The target is a bacterial endonuclease of the Uma2 family, or possibly one domain of it. Its binding site is built largely from strands and their connecting loops, with charged side chains set among hydrophobic ones.

Target sequence: MKKWFVAGDLLWYPVEGNNKQIKTPDAMVVFGRTKYHRSSYKQWLEDDIAPQVVFEIRSPCNKDSEMEEKFQFYQNYQVEEYYLYDPDKGHLKGWIRGGNHLLSIVPMDGWISPRLGIRFERSGKELMLYHPDGKRFTSHEEETTRANVAEQQAEVAEAEITLLKALLAKKDS

The starting design was a 66-residue minibinder with three helices: MLSEEEFKRKHRRLVRQVLYYGIKANNAEGGGDTPEEILEELEEAMEEYDAKQNDPEWQELRRRIR

The two are predicted to dock like this:
């Protein structure tokens, strides 16, 4: 039985009766709860378990004050690992909980998430994630794109061969 | 400097990578799903993500709470 799940862009309500304390992490990971369809994550309906790992990507339009507000929210609501990716600079910042505070992870290169076991590295401006076994994550999009291109190229080549054979047979007859 | 389009692409890419990892890791613990079933689960999650990105009411809500 799977006892944890990952969600993208899911509304998180940490406090019953307070609909103004909400966030939508770009990705969040919840250990202690199984995956099923949720329109939101209402923590009081989830054994009061907070998401333990949060990923955020910094928008070019985000002000520092907005990012500080997010940080305080995650610190106040018991997040254990907070990762913030800035795609403009290709930088990943991370924090790990120590007591009531999220503490900066320095350096992030080579850091291994205690909850997930994934390893973070940068290559130039690109963020690279590695499986616990050391293999680099090939994103599903990269795998799908390569497979689709190869399949399409094979289909085009086969059609061209078929056409050429038909032309040669017509010419010989 | 990132354009809005480049930001959206990188945002989607990060979300997809984390979801894919979670689905694969969960499947390894459960031991049941084929590679095709894993990809189907990811596609369903990404359809929900994409639908939210194209929903004006969701985007207005997200703007107010992000």
């Amino acid at each position: 039985m799977k006892k944890w799940f990952v969600a993208g862009d899911l509304l998180w309500y940490p406090v019953e009766g307070n609909n103004k304390q909400i966030k939508t992490p770009d990705a969040m990971v919840v250990f202690g709860r199984t995956k099923y369809h949720r329109s939101s994550y209402k923590q009081w309906l989830e054994d009061d378990i907070a998401p333990q790992v949060v990923f955020e990507i910094r928008s070019p339009c985000n002000k520092d004050s907005e990012m500080e507000e997010k940080f305080q929210f995650y610190q106040n609501y018991q997040v254990e690992e907070y990762y913030l990716y800035d795609p403009d600079k290709g930088h990943l910042k991370g924090w790990i909980r120590g007591g009531n505070h999220l503490l900066s992870i320095v350096p992030m290169d080579g850091w291994i998430s205690p909850r997930l076991g994934i390893r973070f590295e940068r290559s130039g401006k690109e963020l690279m994630l590695y499986h616990p076994d050391g293999k680099r994550f090939t994103s599903h999009e990269e795998e799908t794109t390569r497979a689709n291109v190869a399949e399409q190229q094979a289909e085009v080549a086969e059609a061209e061969i078929t056409l050429l054979k038909a032309l040669l047979a017509k010419k010989d007859s | 400097m990132l354009s809005e389009e480049e930001f959206k692409r990188k945002h989607r890419r990060l979300v997809r990578q984390v979801l894919y990892y979670g689905i694969k890791a969960n499947n390894a613990e459960g031991g049941g799903d084929t590679p095709e079933e894993i990809l189907e689960e990811l596609e369903e999650a990404m359809e929900e993500y994409d639908a939210k990105q194209n929903d004006p009411e969701w985007q207005e809500l997200r703007r107010r709470i992000r």

Every structure and outcome here was computed, and none was confirmed by experiment. Each step mutated the best binder so far, which I'll call the template, and was compared with it.

Step 1 was Trp58Ala, and its predicted consequence for complex formation was a loss. The tryptophan, in helix 3, had rested against target Asp9, whereas alanine found no lasting partner. The binder shifted, and its Ile65 left target Thr24, so the large ring probably helped seat this helix.

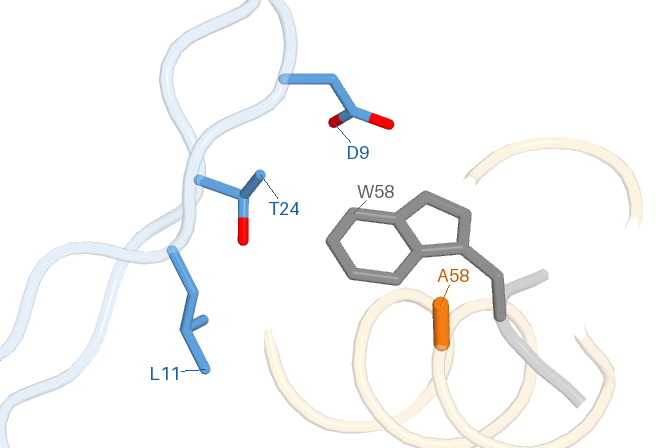
Trp58Ala, with the old side chain in gray, the new one in orange, and target Asp9, Leu11 and Thr24 in blue. The close-ups each come from a single predicted structure, whose polar contacts are dashed; only those that persist from model to model count as bonds in the text.

Step 2 paired Phe7Tyr with Gln17Pro, both in helix 1, and the variant was predicted to bind more weakly than the template. Phe7 had nestled against target Ile57 through Pro60 and Pro87, while Gln17 only grazed target Leu129 and Phe137. The variant could not be placed reliably. Burying a hydroxyl or putting proline in a helix could each be costly, but neither was tested alone.

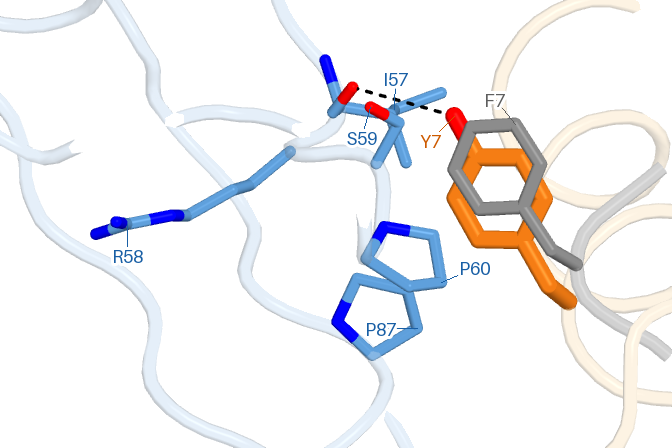
Phe7Tyr among target Ile57, Arg58, Ser59, Pro60 and Pro87.

Given Asp33Leu in step 3, binding was expected to improve greatly, and the variant became the template. The aspartate, in a binder loop, had no persistent contact, while leucine lay against target Lys2, whose long hydrocarbon stem can suit a nonpolar neighbor. The pose also changed: binder Leu14, Gln17 and Tyr20 reached target Leu127, Leu129 and Phe137, respectively, although binder Tyr21 let go of target Leu116. Some of the benefit may have come from this reseating.

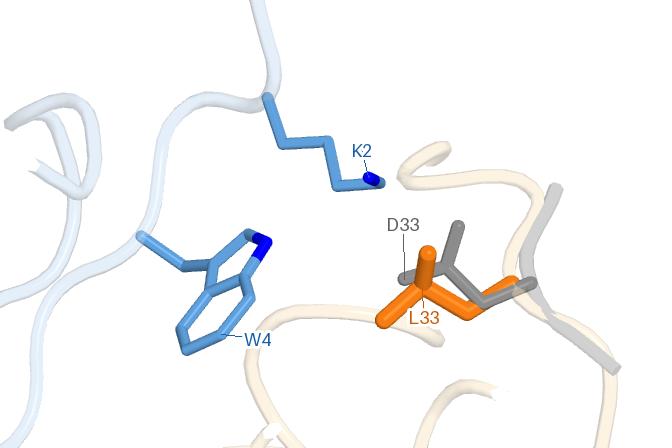
Asp33Leu near target Lys2 and Trp4, with the old binder laid onto the new pose.

In terms of predicted binding, Val18Ile in step 4 was a setback. Both side chains reached from helix 1 to target Ala27 and Phe55, so the added carbon brought no new partner. The binder moved, separating its Leu14 from target Leu127 and its Val15 from target Asp26. That suggested a snug spot which valine already filled.

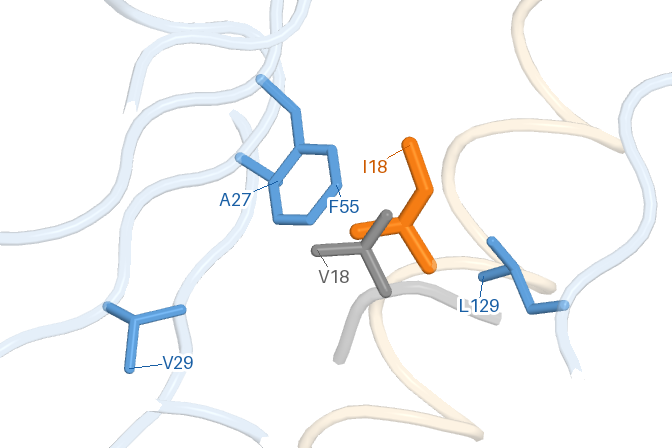
Val18Ile beside target Ala27, Val29, Phe55 and Leu129.

Step 5, Leu19Phe, amounted to a downgrade in modelled binding. The ring kept this helix 1 position in touch with target Val6 and Ala7 and added Gly8. However, binder Leu33 lost target Lys2, and binder Glu41 no longer leaned on target Lys35. Accommodating the bulkier group may have cost more elsewhere than it earned locally.

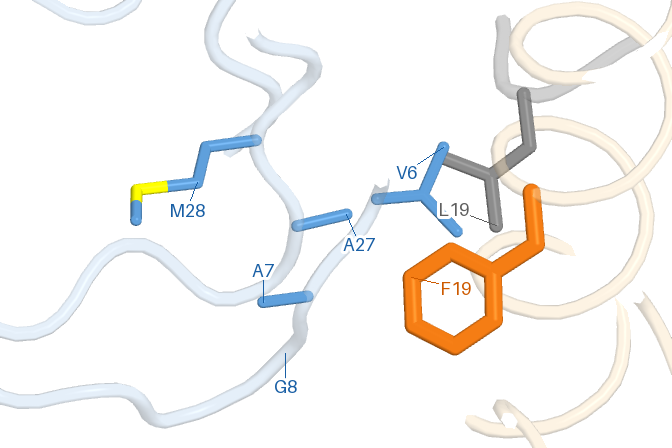
Leu19Phe with target Val6, Ala7, Gly8, Ala27 and Met28.

Step 6 introduced Met1Arg, and the computed effect on binding was a large loss. The N-terminal methionine had covered target Pro60, whereas arginine merely brushed target Asp88 and formed no salt bridge. A useful nonpolar contact was apparently traded for a charge with no firm partner.

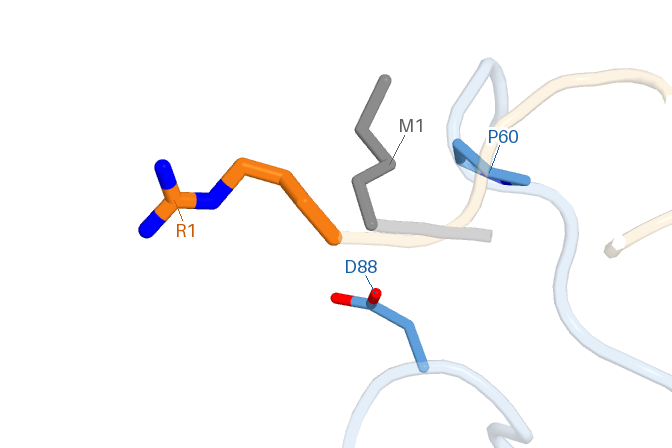
Met1Arg near target Pro60 and Asp88.

The Glu36Gln variant of step 7 was predicted to bind far more weakly than the template. Neither residue at this helix 2 position engaged the target consistently. Elsewhere, binder Tyr20 left target Phe137, and binder Lys52 lost its hydrogen bond to the backbone of target Gly8. The contacts did not explain why removing this charge mattered so much.

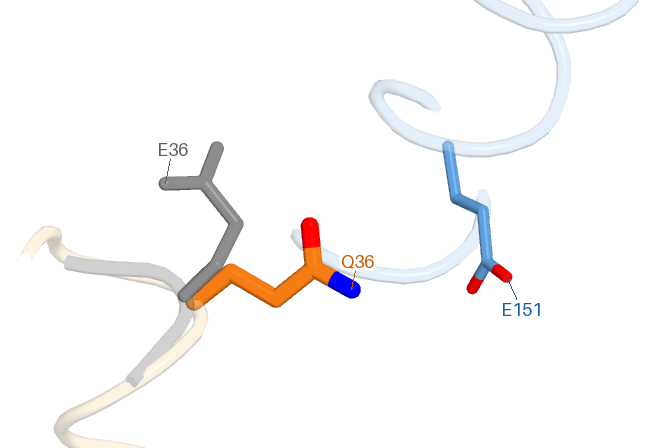
Glu36Gln and target Glu151, with the old binder superimposed on the new pose.

With Ala25Leu in step 8, expected binding was sharply diminished. The helix 1 alanine had fitted against target Phe31 and Leu116. Leucine kept Leu116 but exchanged Phe31 for target Trp4, and the binder moved, pulling its Leu14 and Gln17 off target Leu127 and Leu129. There was probably too little room for leucine in the previous pose.

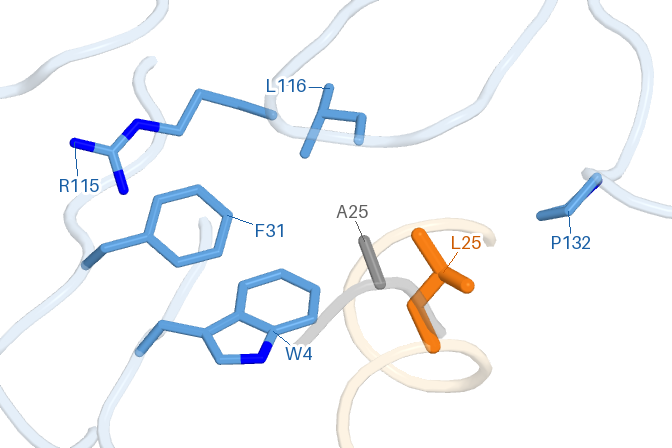
Ala25Leu among target Trp4, Phe31, Arg115, Leu116 and Pro132.

For predicted binding, Arg16Gln in step 9 was a move backward. The helix 1 arginine had no stable partner in the template, while glutamine touched target His140, as did binder Leu42. Meanwhile, binder Ala25 lost target Phe31, and binder Glu41 lost its packing with target Trp4 and Lys35. Those distant losses may have outweighed the new contacts.

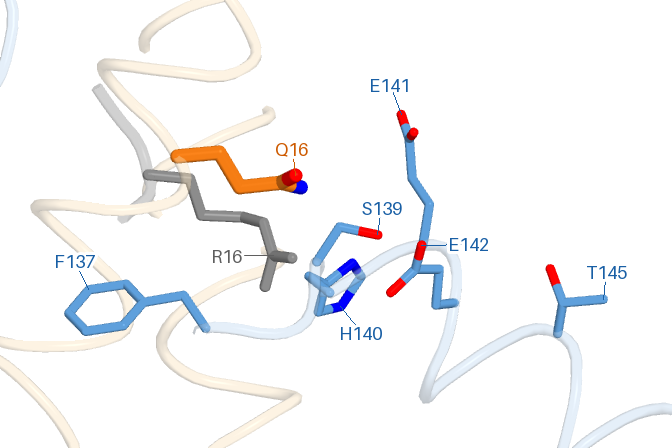
Arg16Gln near target Phe137, His140, Glu141 and Glu142.

Step 10, His11Lys, was an upgrade to modelled binding and joined Leu33 in the template. Histidine, in helix 1, had sat against target Asp26 and Ile57 and hydrogen-bonded to the aspartate. Lysine kept both neighbors and made a salt bridge with that aspartate. A full positive charge on a flexible hydrocarbon chain plausibly suited this half acidic, half greasy spot. Binder Tyr21 also gained a hydrogen bond to the backbone of target Leu129.

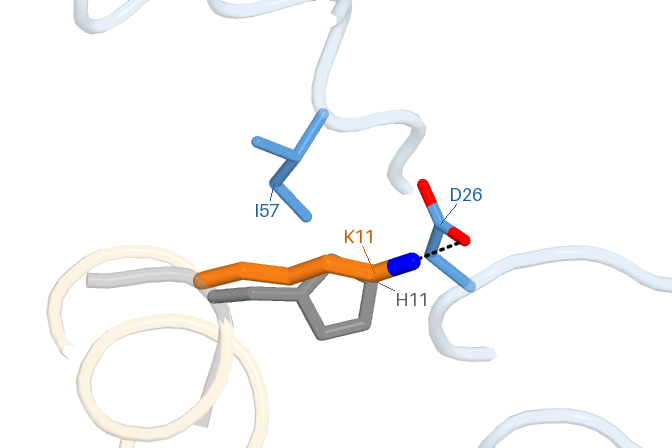
His11Lys beside target Asp26 and Ile57.

Step 11 combined Val18Met with Glu41Trp, and the predicted result was a loss of binding. Methionine kept target Ala27 and Phe55 and extended to Ile118. Tryptophan, in helix 2, still lay against target Trp4 and Lys35 but could not replace glutamate's salt bridge to that lysine. The pose shifted, and binder Leu14 and Tyr21 lost interactions with target Leu129. Crowding, the missing charge pair or both could have been responsible.

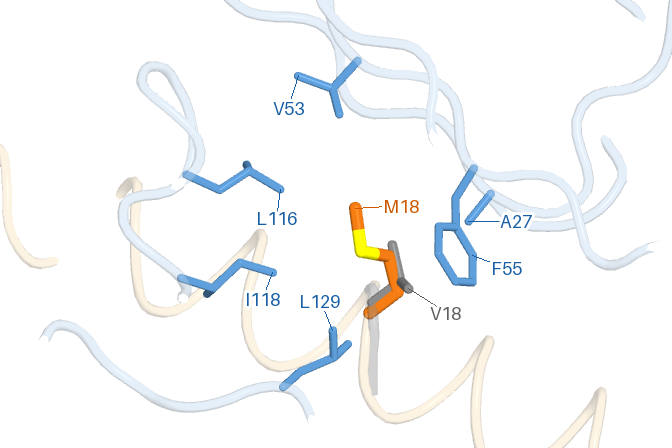
Val18Met with target Ala27, Phe55, Ile118 and Leu129, the old binder overlaid on the new pose.

Set against the template, the Tyr49Ala variant of step 12 had much weaker computed binding. The helix 2 tyrosine had spanned target Gly8 and Asp9, while alanine reached only Gly8. The binder repositioned, and its Leu14 and Ala25 came off target Leu129 and Phe31. Glycine leaves the backbone open to a flat ring, and that fit may have steadied the wider interface.

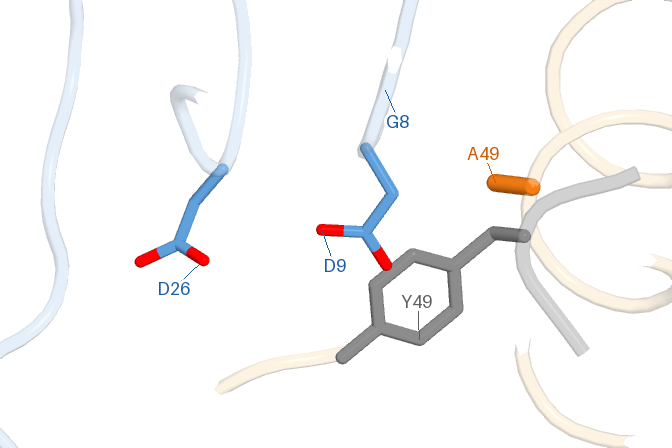
Tyr49Ala near target Gly8, Asp9 and Asp26.

Given Leu61Phe in step 13, binding was expected to be essentially unaltered, so the template stayed. Leucine in helix 3 had only skimmed target Leu11, and phenylalanine met it more fully. Binder Arg62 gained target Thr24, but binder Tyr21 and Lys52 lost hydrogen bonds to the target backbone. The gains and losses seemed to cancel.

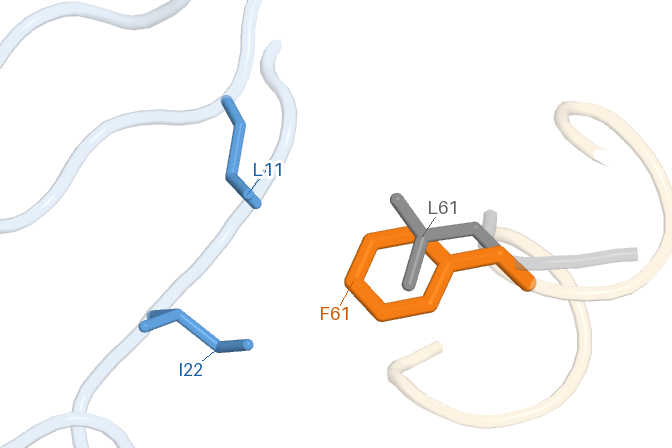
Leu61Phe beside target Leu11 and Ile22.

In step 14, Asn26Gly plus Trp58Tyr was an improvement in predicted binding, and both mutations entered the template. In helix 1, asparagine had pressed against target Trp4 and Phe31, whereas glycine hydrogen-bonded to Trp4 through its own backbone. Tyrosine preserved the tryptophan's packing with target Asp9 and Leu11 and hydrogen-bonded to the backbone of both, where tryptophan had bonded only to Asp9. Target Lys35 also switched its salt bridge from binder Glu41 to Glu48. A ring with a polar group seemed to suit position 58, consistent with the loss on alanine, but the credit could not be divided between these mutations.

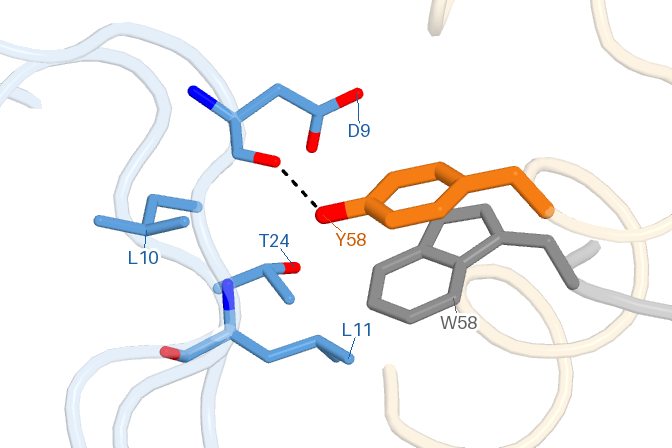
Trp58Tyr with target Asp9, Leu10, Leu11 and Thr24.

Step 15, Arg13Lys, was neutral for modelled binding and was not kept. The helix 1 arginine had made glancing contact with target Glu158, and lysine was similarly marginal against target Glu126. With the charge conserved and the other contacts intact, there was presumably little to change.

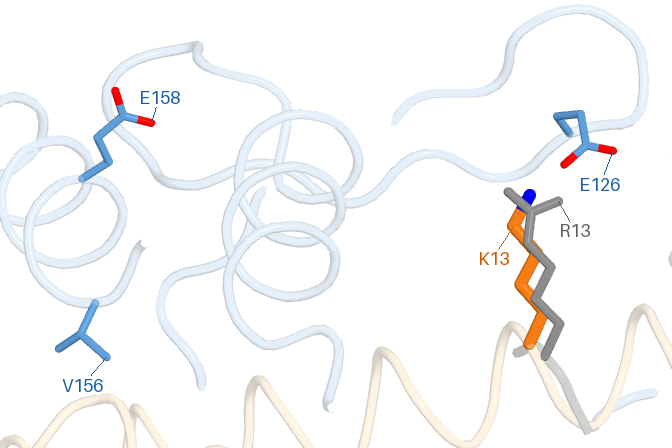
Arg13Lys near target Glu126, Val156 and Glu158.

Step 16 brought Leu14Phe, which made no real difference to predicted complex formation and left the template as it was. Leucine, in helix 1, had sat among target Ile57, Tyr85 and Leu127, and the ring added Phe55. In exchange, binder Val15 and Val18 lost target Asp26 and Ala27. The patch appeared to accept more bulk only at the expense of neighboring contacts.

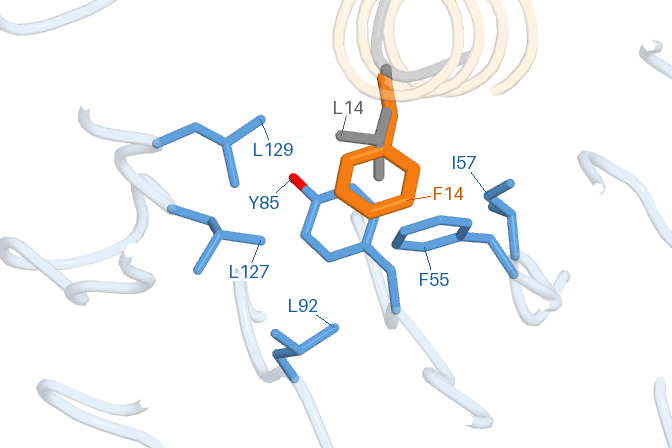
Leu14Phe among target Phe55, Ile57, Tyr85 and Leu127.

The Arg13Tyr variant of step 17 was predicted to bind about as well as the template, and it was not carried forward. Tyrosine replaced the faint contact with target Glu158 by lying against target Phe137, while target Lys35 traded binder Glu48 for Glu44. Since arginine, lysine and tyrosine fared alike, this position probably contributed little.

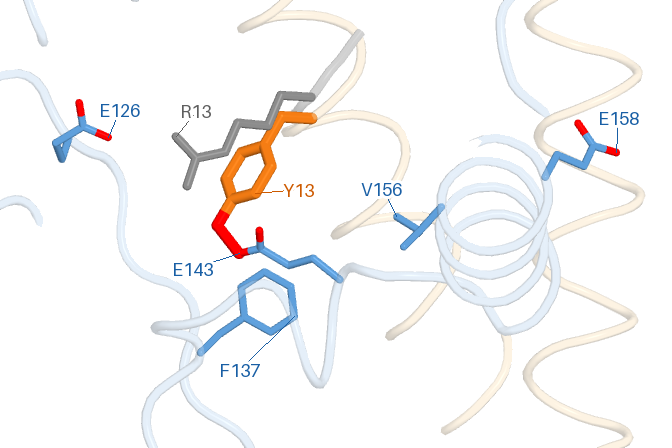
Arg13Tyr near target Glu126, Phe137 and Glu158.

The best design overall was the template from step 14, carrying His11Lys, Asn26Gly, Asp33Leu and Trp58Tyr. Its predicted binding was far better than that of the starting design, and its interface was modelled with confidence.

Final sequence: MLSEEEFKRKKRRLVRQVLYYGIKAGNAEGGGLTPEEILEELEEAMEEYDAKQNDPEYQELRRRIR

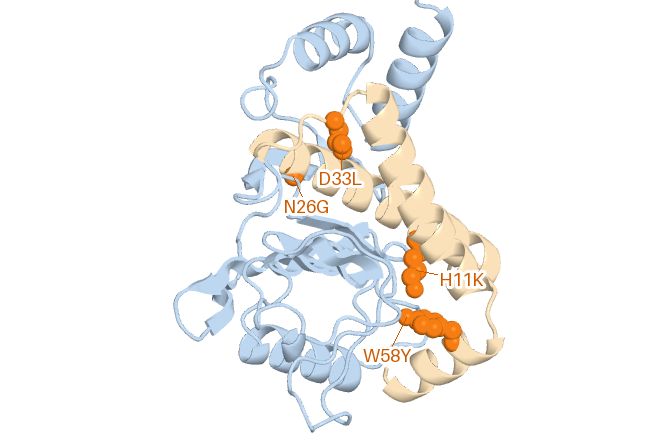
The whole final complex, with the target in pale blue, the binder in pale orange, and the side chains that differ from the start as orange spheres.

For this target, the predictions favored a binder whose helix 1 laid a closely fitted nonpolar face across the strands. Binder Phe7, Leu14, Val18, Leu19 and Ala25 supplied much of that face, with Tyr21 bonding to the backbone of target Leu129 and a lysine at position 11 pairing with target Asp26. Nonpolar residues were also preferred at binder loop positions 1 and 33, near target Pro60 and the target's N-terminal segment, respectively. Around target Gly8 to Leu11, the favored arrangement had aromatic rings at binder positions 49 and 58, although tyrosine at 58 was only tested alongside glycine at 26.

The predictions argued against enlarging binder positions 18, 19 or 25, trimming the rings at 49 or 58 to alanine, putting arginine at position 1, or replacing Arg16 or Glu36 with glutamine. Phe7Tyr, Gln17Pro and Glu41Trp deserved caution too, though each was tried only as part of a pair. Binder positions 13, 14 and 61 tolerated the substitutions tested, but extra contact there brought no predicted gain.